Client: The target is the nucleoid-associated protein ENX73_05600 from Mesoaciditogaceae. How does the starting minibinder sit against it?

Target sequence: MAKNFGFGGMNVSNIMKQAQEMQKKIAEVQDNFKNIEVSATVGGGAINLKGNCDYEVKTVEISPDLLSDAEMLKDLLVSAFNEYVNQVKLRTDEEMKSVTGGMKIPGF

Starting design: SEEEKEERLRLKLKKVPEEVLDEVVEFVLKSSKGGDKDERIEKAIKFIREVLQFLLRIAKRMMKREQS

Consultant: It uses two helices. In the first, P17, L21, V25 and L29 follow a mostly nonpolar target strip from F81 to L67. In the second, I45, I48, L52 and L56 cover target I62, V60, V57 and F81. Binder Q53 hydrogen-bonds to the target backbone, and binder K60 forms a salt bridge with target D54. All structures and binding outcomes here are predictions, untested by experiment.

Client: What happens in the first round, with the binder swaps E18->D, I41->R, R49->L and L52->F?

Consultant: Computed binding goes down sharply. The variant cannot be placed reliably, so its contacts are unknown. Arginine may suit target L67 poorly compared with the old isoleucine, but no swap can be singled out. The starting design stays.

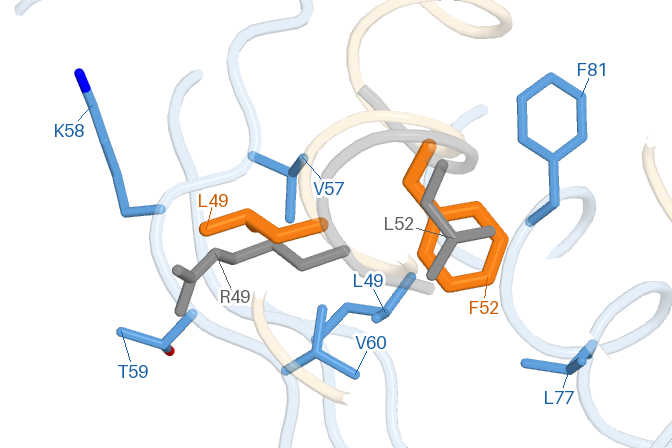
L52->F and R49->L near target L49, V60 and F81, with old side chains gray, new ones orange and target residues blue. In every panel, a dashed line is a polar contact in that particular model; only those that persist from model to model count as bonds in the text.

Client: And just R49->L with L52->F?

Consultant: Predicted affinity is lower, so neither is kept. The new leucine adds target V57 and T59, while the phenylalanine trades target V60 for L77. Binder L29 and I45 lose target L67 and I62 respectively, suggesting that the pair unsettles the fit farther along.

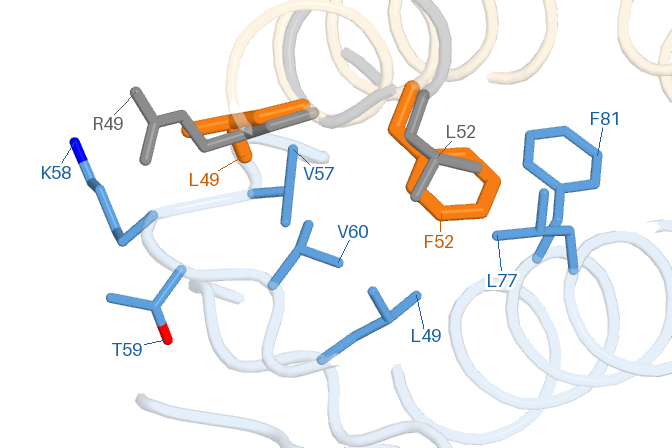
L52->F and R49->L beside target V57, T59, V60 and L77.

Client: What about E2->D, L13->F, V25->T and L56->H?

Consultant: The modelled interaction gets much weaker, with no dependable placement, and the set is dropped. Binder V25 lay against target A70, L73 and K74, and binder L56 among target Y55, V57, F81 and Y84. Making both anchors more polar is a plausible cause.

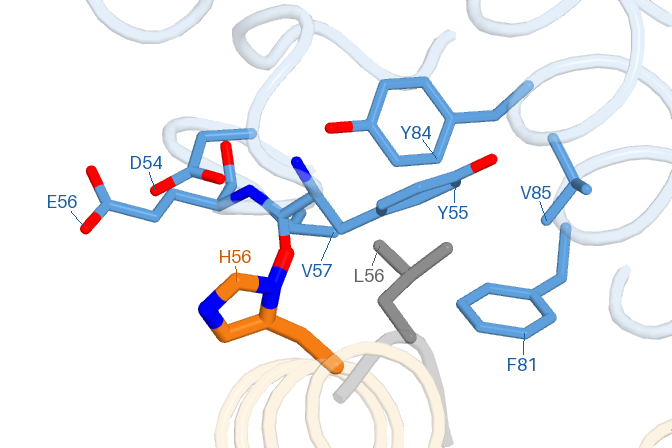
L56->H among target Y55, V57, F81 and Y84.

Client: How do E18->N, Q53->M, L55->V and K60->I fare?

Consultant: They are expected to reduce affinity greatly, so the starting design stands. The new arrangement is uncertain, but methionine cannot reproduce the glutamine's hydrogen bonds to the backbone of target Y55 and V57, and isoleucine cannot pair with the charge of target D54.

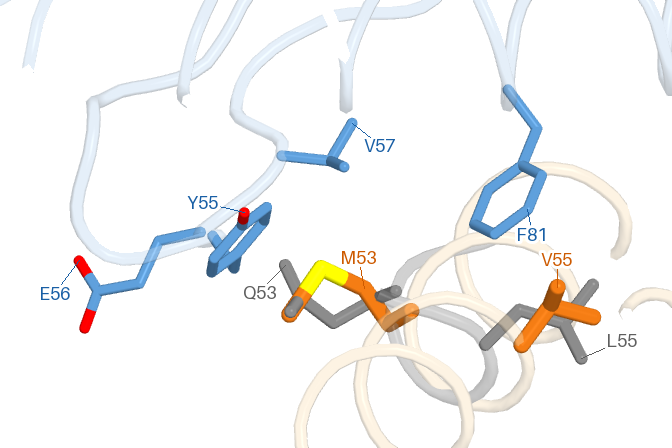
Q53->M and L55->V near target Y55, V57 and F81.

Client: What comes of E6->N, V25->I, L29->T and K60->R?

Consultant: Computed binding is about unchanged, and the swaps are left behind. Binder I25 keeps the valine's partners and R60 preserves the bridge to target D54, as conservative replacements might. The shorter T29 retains target A70 but loses L67.

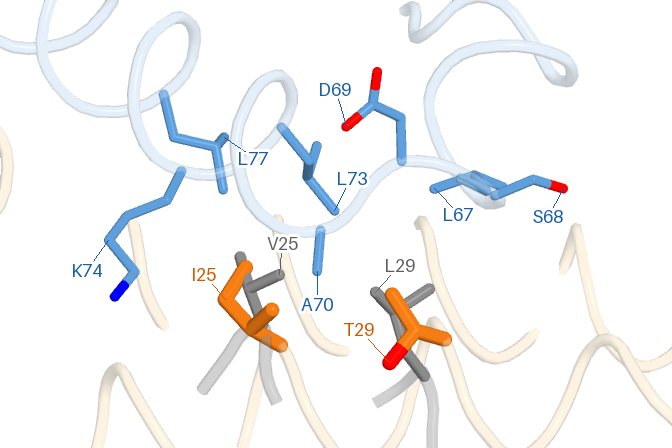
V25->I and L29->T beside target L67, A70, L73 and K74.

Client: And L21->F with L52->I?

Consultant: Predicted affinity is higher, making this the best design so far. Binder F21 keeps target L77 and V78 and also reaches F81, while binder I52 leaves that ring for target V57. The two may share this hydrophobic surface better, though their contributions cannot be separated.

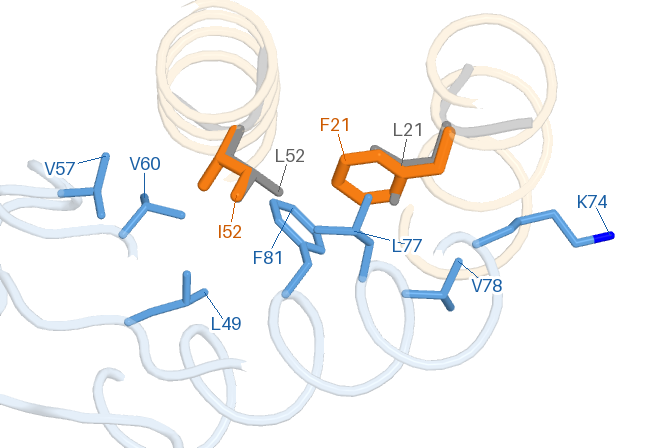
L52->I and L21->F against target V57, V60, L77, V78 and F81.

Client: On that design, what do K14->T, P17->A, I41->A and L56->F do?

Consultant: The modelled interaction gets stronger, and all four carry forward. Binder T14 hydrogen-bonds to target N82, where lysine had no lasting partner. Binder F56 keeps the leucine's largely aromatic surroundings and adds target L49. Binder A17 still meets target F81, though A41 only grazes target L67. A new salt bridge from binder E6 to target K89 may also help.

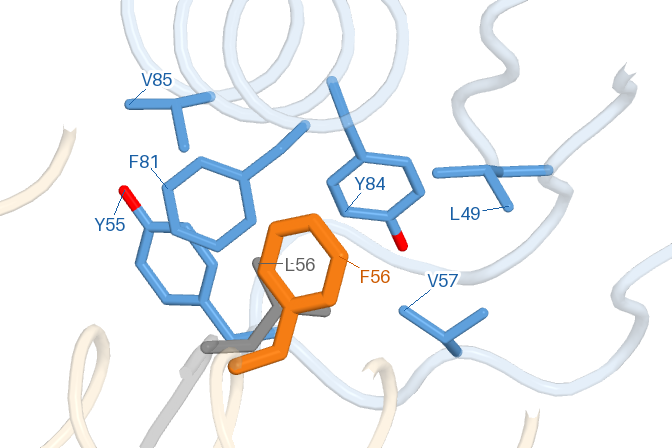
L56->F among target L49, Y55, V57, F81 and Y84.

Client: The next round has E3->Q, T14->W, Q53->F and F56->L.

Consultant: Predicted affinity stays about level, so nothing is adopted. Binder W14 and F53 exchange hydrogen bonds for packing against target V78, N82 and V57. Binder L56 loses target L49, and Q3 gives up a salt bridge to target K104. Gains and losses may cancel.

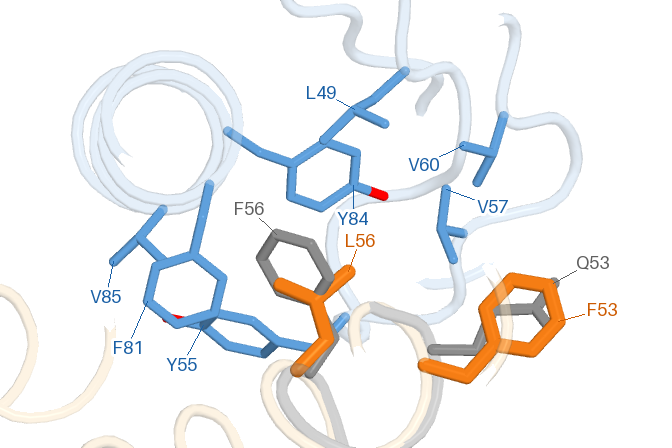
F56->L and Q53->F near target L49, V57, F81 and Y84.

Client: What about L13->K and T14->I?

Consultant: Computed binding goes down steeply, and both are discarded. Isoleucine still touches target N82 but lacks the hydroxyl for a hydrogen bond. Lysine brings a charge to the edge of target Y55 and F81, probably an unwelcoming spot. These modest contact changes don't fully explain so large a drop.

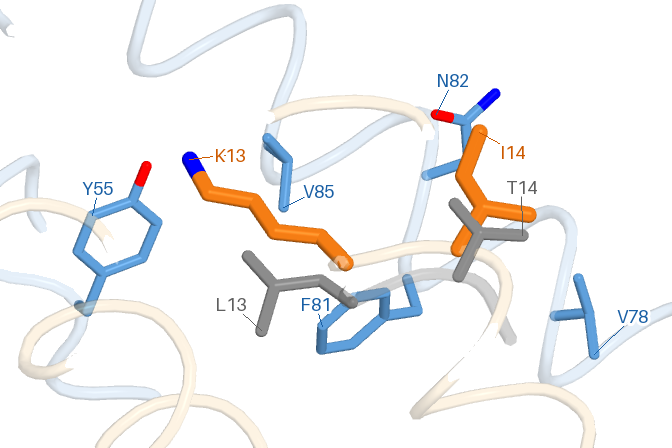
T14->I and L13->K beside target Y55, F81 and N82.

Client: And L13->R with Q53->E?

Consultant: The pair is expected to reduce affinity and is not kept. Binder R13 rests on target V85 instead of brushing F81, E53 loses the hydrogen bond to target V57, and binder T14 stops packing against target N82. Charged glutamate cannot donate a hydrogen bond, but F53 also lost that bond without a net penalty, so this is at most a partial explanation.

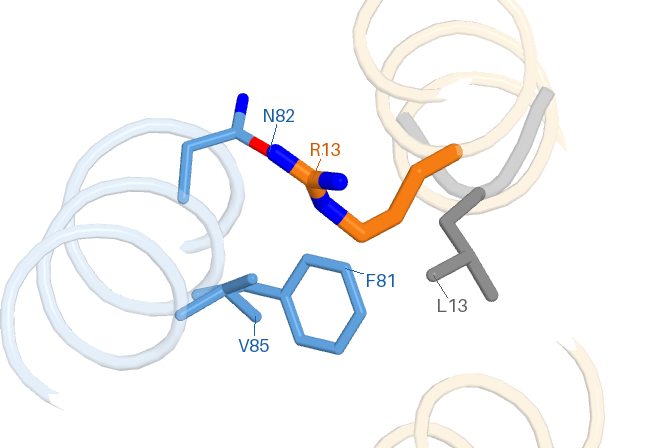
L13->R near target F81, N82 and V85.

Client: How does the design take R49->Y, I52->H, M63->K and Q67->F?

Consultant: Predicted affinity is far lower, with no trustworthy bound arrangement, so the set goes. Binder I52 sat among target L49, V60 and L77, where polar histidine probably fits poorly. The arginine that hydrogen-bonded to the backbone of target V60 is gone too.

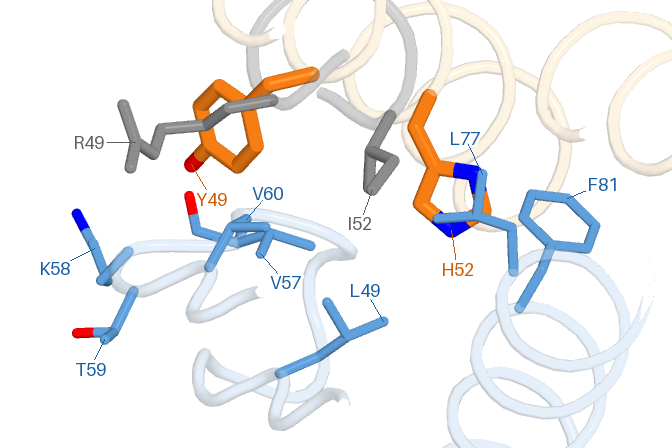
I52->H and R49->Y laid onto the earlier design's pose, near target L49, V60 and L77.

Client: What happens with T14->I and A44->V?

Consultant: The modelled interaction gets weaker, and neither swap stays. Valine meets target L67 just as alanine did, while isoleucine again forfeits the hydrogen bond to target N82. Binder E6 also loses target K89 and sits near the like charge of target D93. The polar changes seem the likelier cause.

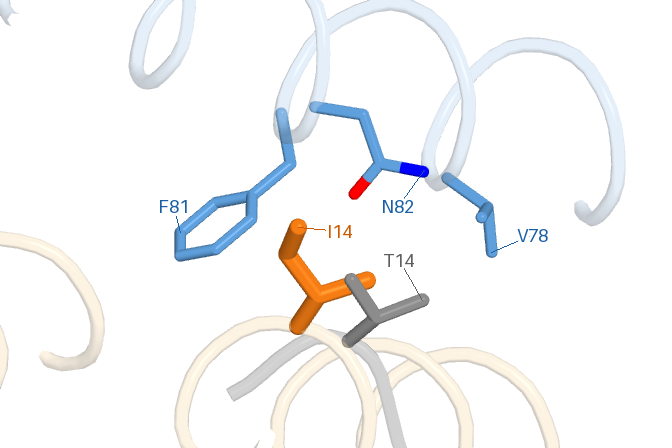
T14->I beside target V78, F81 and N82.

Client: And R10->F, D22->E, I52->F and F56->M?

Consultant: Computed binding holds roughly steady, leaving the best design so far in place. Binder F52 adds target F81, and M56 trades target L49 for V85. Binder F10 gains packing but loses a hydrogen bond to target N86, and E22 lacks the aspartate's bridge to target K74. Extra nonpolar contact may offset those losses.

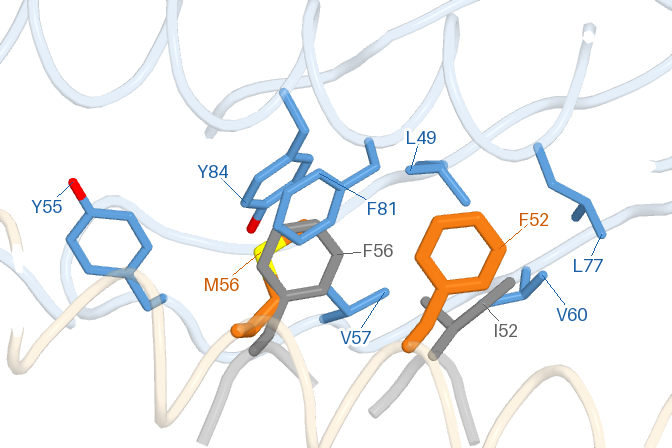
F56->M and I52->F among target L49, Y55, L77 and F81.

Client: What do E18->L and V25->Y give?

Consultant: They are expected to reduce affinity severely and are dropped. No reliable complex emerges. The site against target A70, L73 and K74 accommodates valine or isoleucine, so tyrosine may be too bulky, although the swap beside target V78 could also matter.

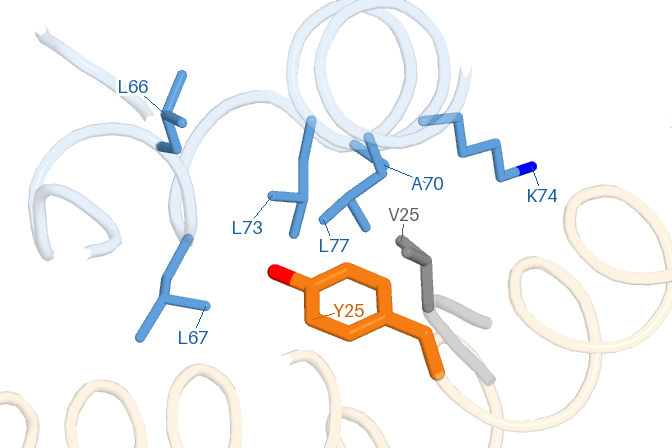
V25->Y laid onto the earlier design's pose, beside target A70, L73 and K74.

Client: How about R10->L, E19->R, I45->A and I48->A?

Consultant: Computed binding goes down a long way, so none is retained. Binder I48 nestled against target I62 and L77, which alanine only skims, probably leaving a hollow. Binder A45 still reaches target I62. The hydrogen bond to target N86 and the bridge to target K89 also disappear, so the cause may be shared.

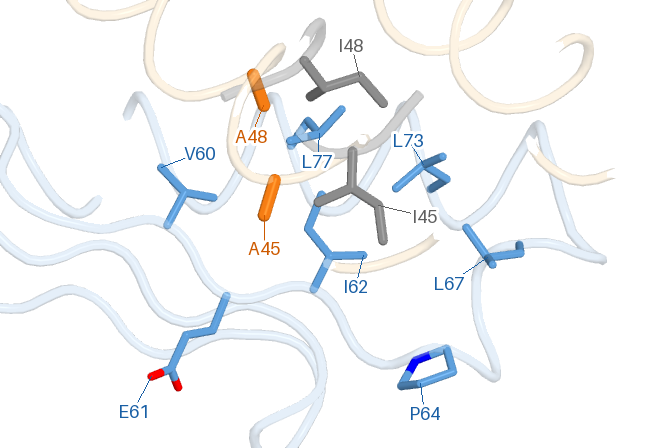
I45->A and I48->A near target V60, I62, P64 and L77.

Client: What follows from D22->E, A41->Y, I45->D and F56->M?

Consultant: The modelled interaction is much the same, and the swaps are set aside. Binder Y41 spreads over target I62, P64 and L67 and adds a backbone hydrogen bond, perhaps compensating for the packing that D45 loses. Binder M56 keeps most of the phenylalanine's partners, while E22 touches target K74 without a salt bridge.

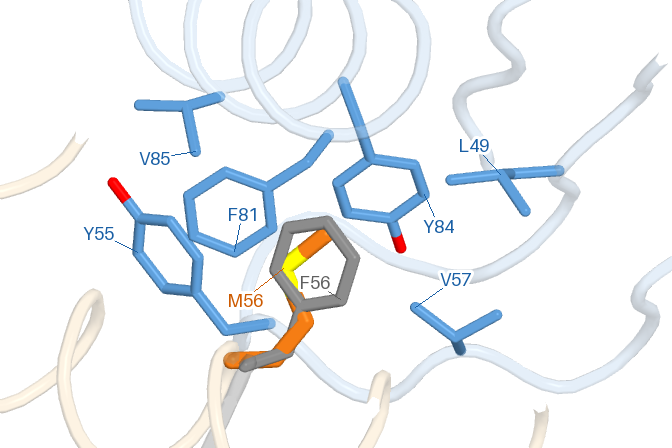
F56->M among target Y55, V57, F81 and Y84.

Client: And the round with R40->A, R49->L, I52->F and E66->V?

Consultant: Computed binding goes up, giving a new best design so far. Binder L49 gives up a backbone hydrogen bond but lies along target V57, K58, T59 and V60, and binder F52 adds target F81. The other two positions make no lasting target contact. The same leucine and phenylalanine set the starting design back, so their value seems to depend on the surrounding sequence.

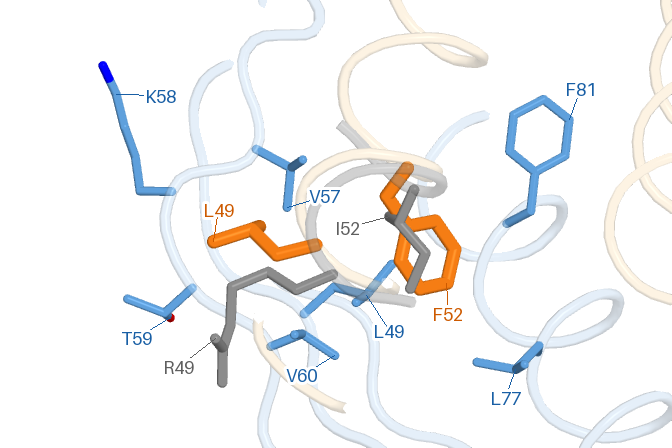
I52->F and R49->L against target V57, K58, T59, V60 and F81.

Client: From there, what about L13->W, A44->V, I45->A and A59->Y?

Consultant: These are expected to enhance affinity, and all are kept. Binder Y59 extends beyond target Y55 to F81 and V85, while W13 replaces leucine against target F81, plausibly enclosing that ring more fully. Binder V44 picks up target L67 as the smaller A45 leaves it for target V60, keeping I62. No single swap can claim the gain.

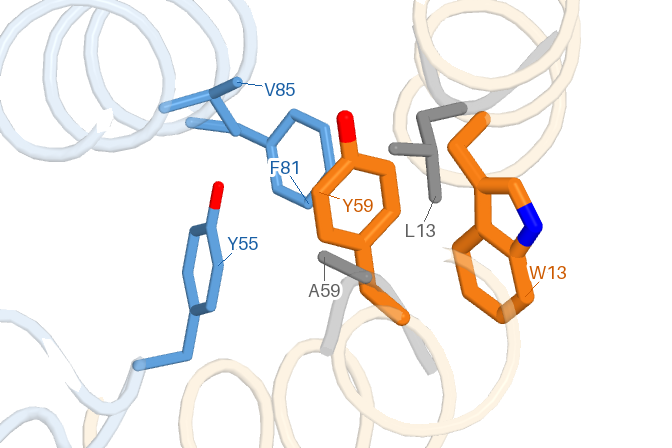
A59->Y and L13->W around target Y55, F81 and V85.

Client: Which design is best overall?

Consultant: The one from that round, whose predicted affinity is far higher than the starting design's.

Final design: SEEEKEERLRLKWTKVAEEVFDEVVEFVLKSSKGGDKDEAAEKVAKFILEVFQFLFRIYKRMMKRVQS

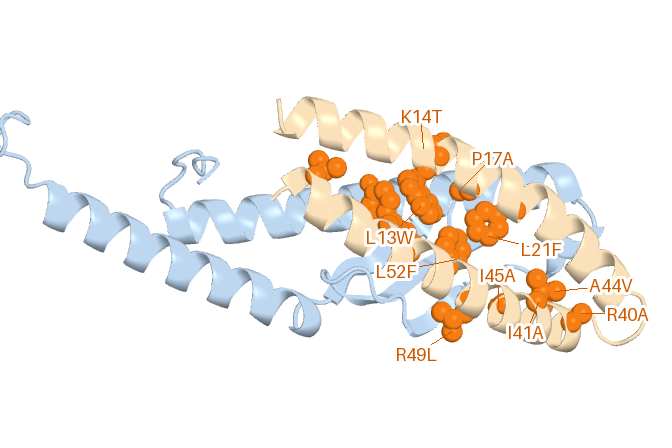
The whole final complex, with the target pale blue, the binder pale orange and side chains that differ from the start as orange spheres.

Client: So what does this target want from a binder?

Consultant: The predictions favor aromatic side chains at binder positions 13, 21, 52, 56 and 59, covering target F81 and nearby Y55, L77, Y84 and V85. Farther along, they favor aliphatic ones: binder V25, L29, V44 and I48 against target I62, L67, L73 and L77, and binder L49 along target V57 to V60. Binder position 45 can be small when its neighbors supply packing.

Around that core, they favor polar links from binder T14 to target N82, Q53 to the backbone of target V57, E6 to target K89, and a positive residue at binder position 60 to target D54.

In the binder, they argue against positive charge at 13, isoleucine at 14, a bulky ring at 25, alanine at 48 and histidine at 52 or 56. Each of those came with other swaps, so these cautions remain inferences.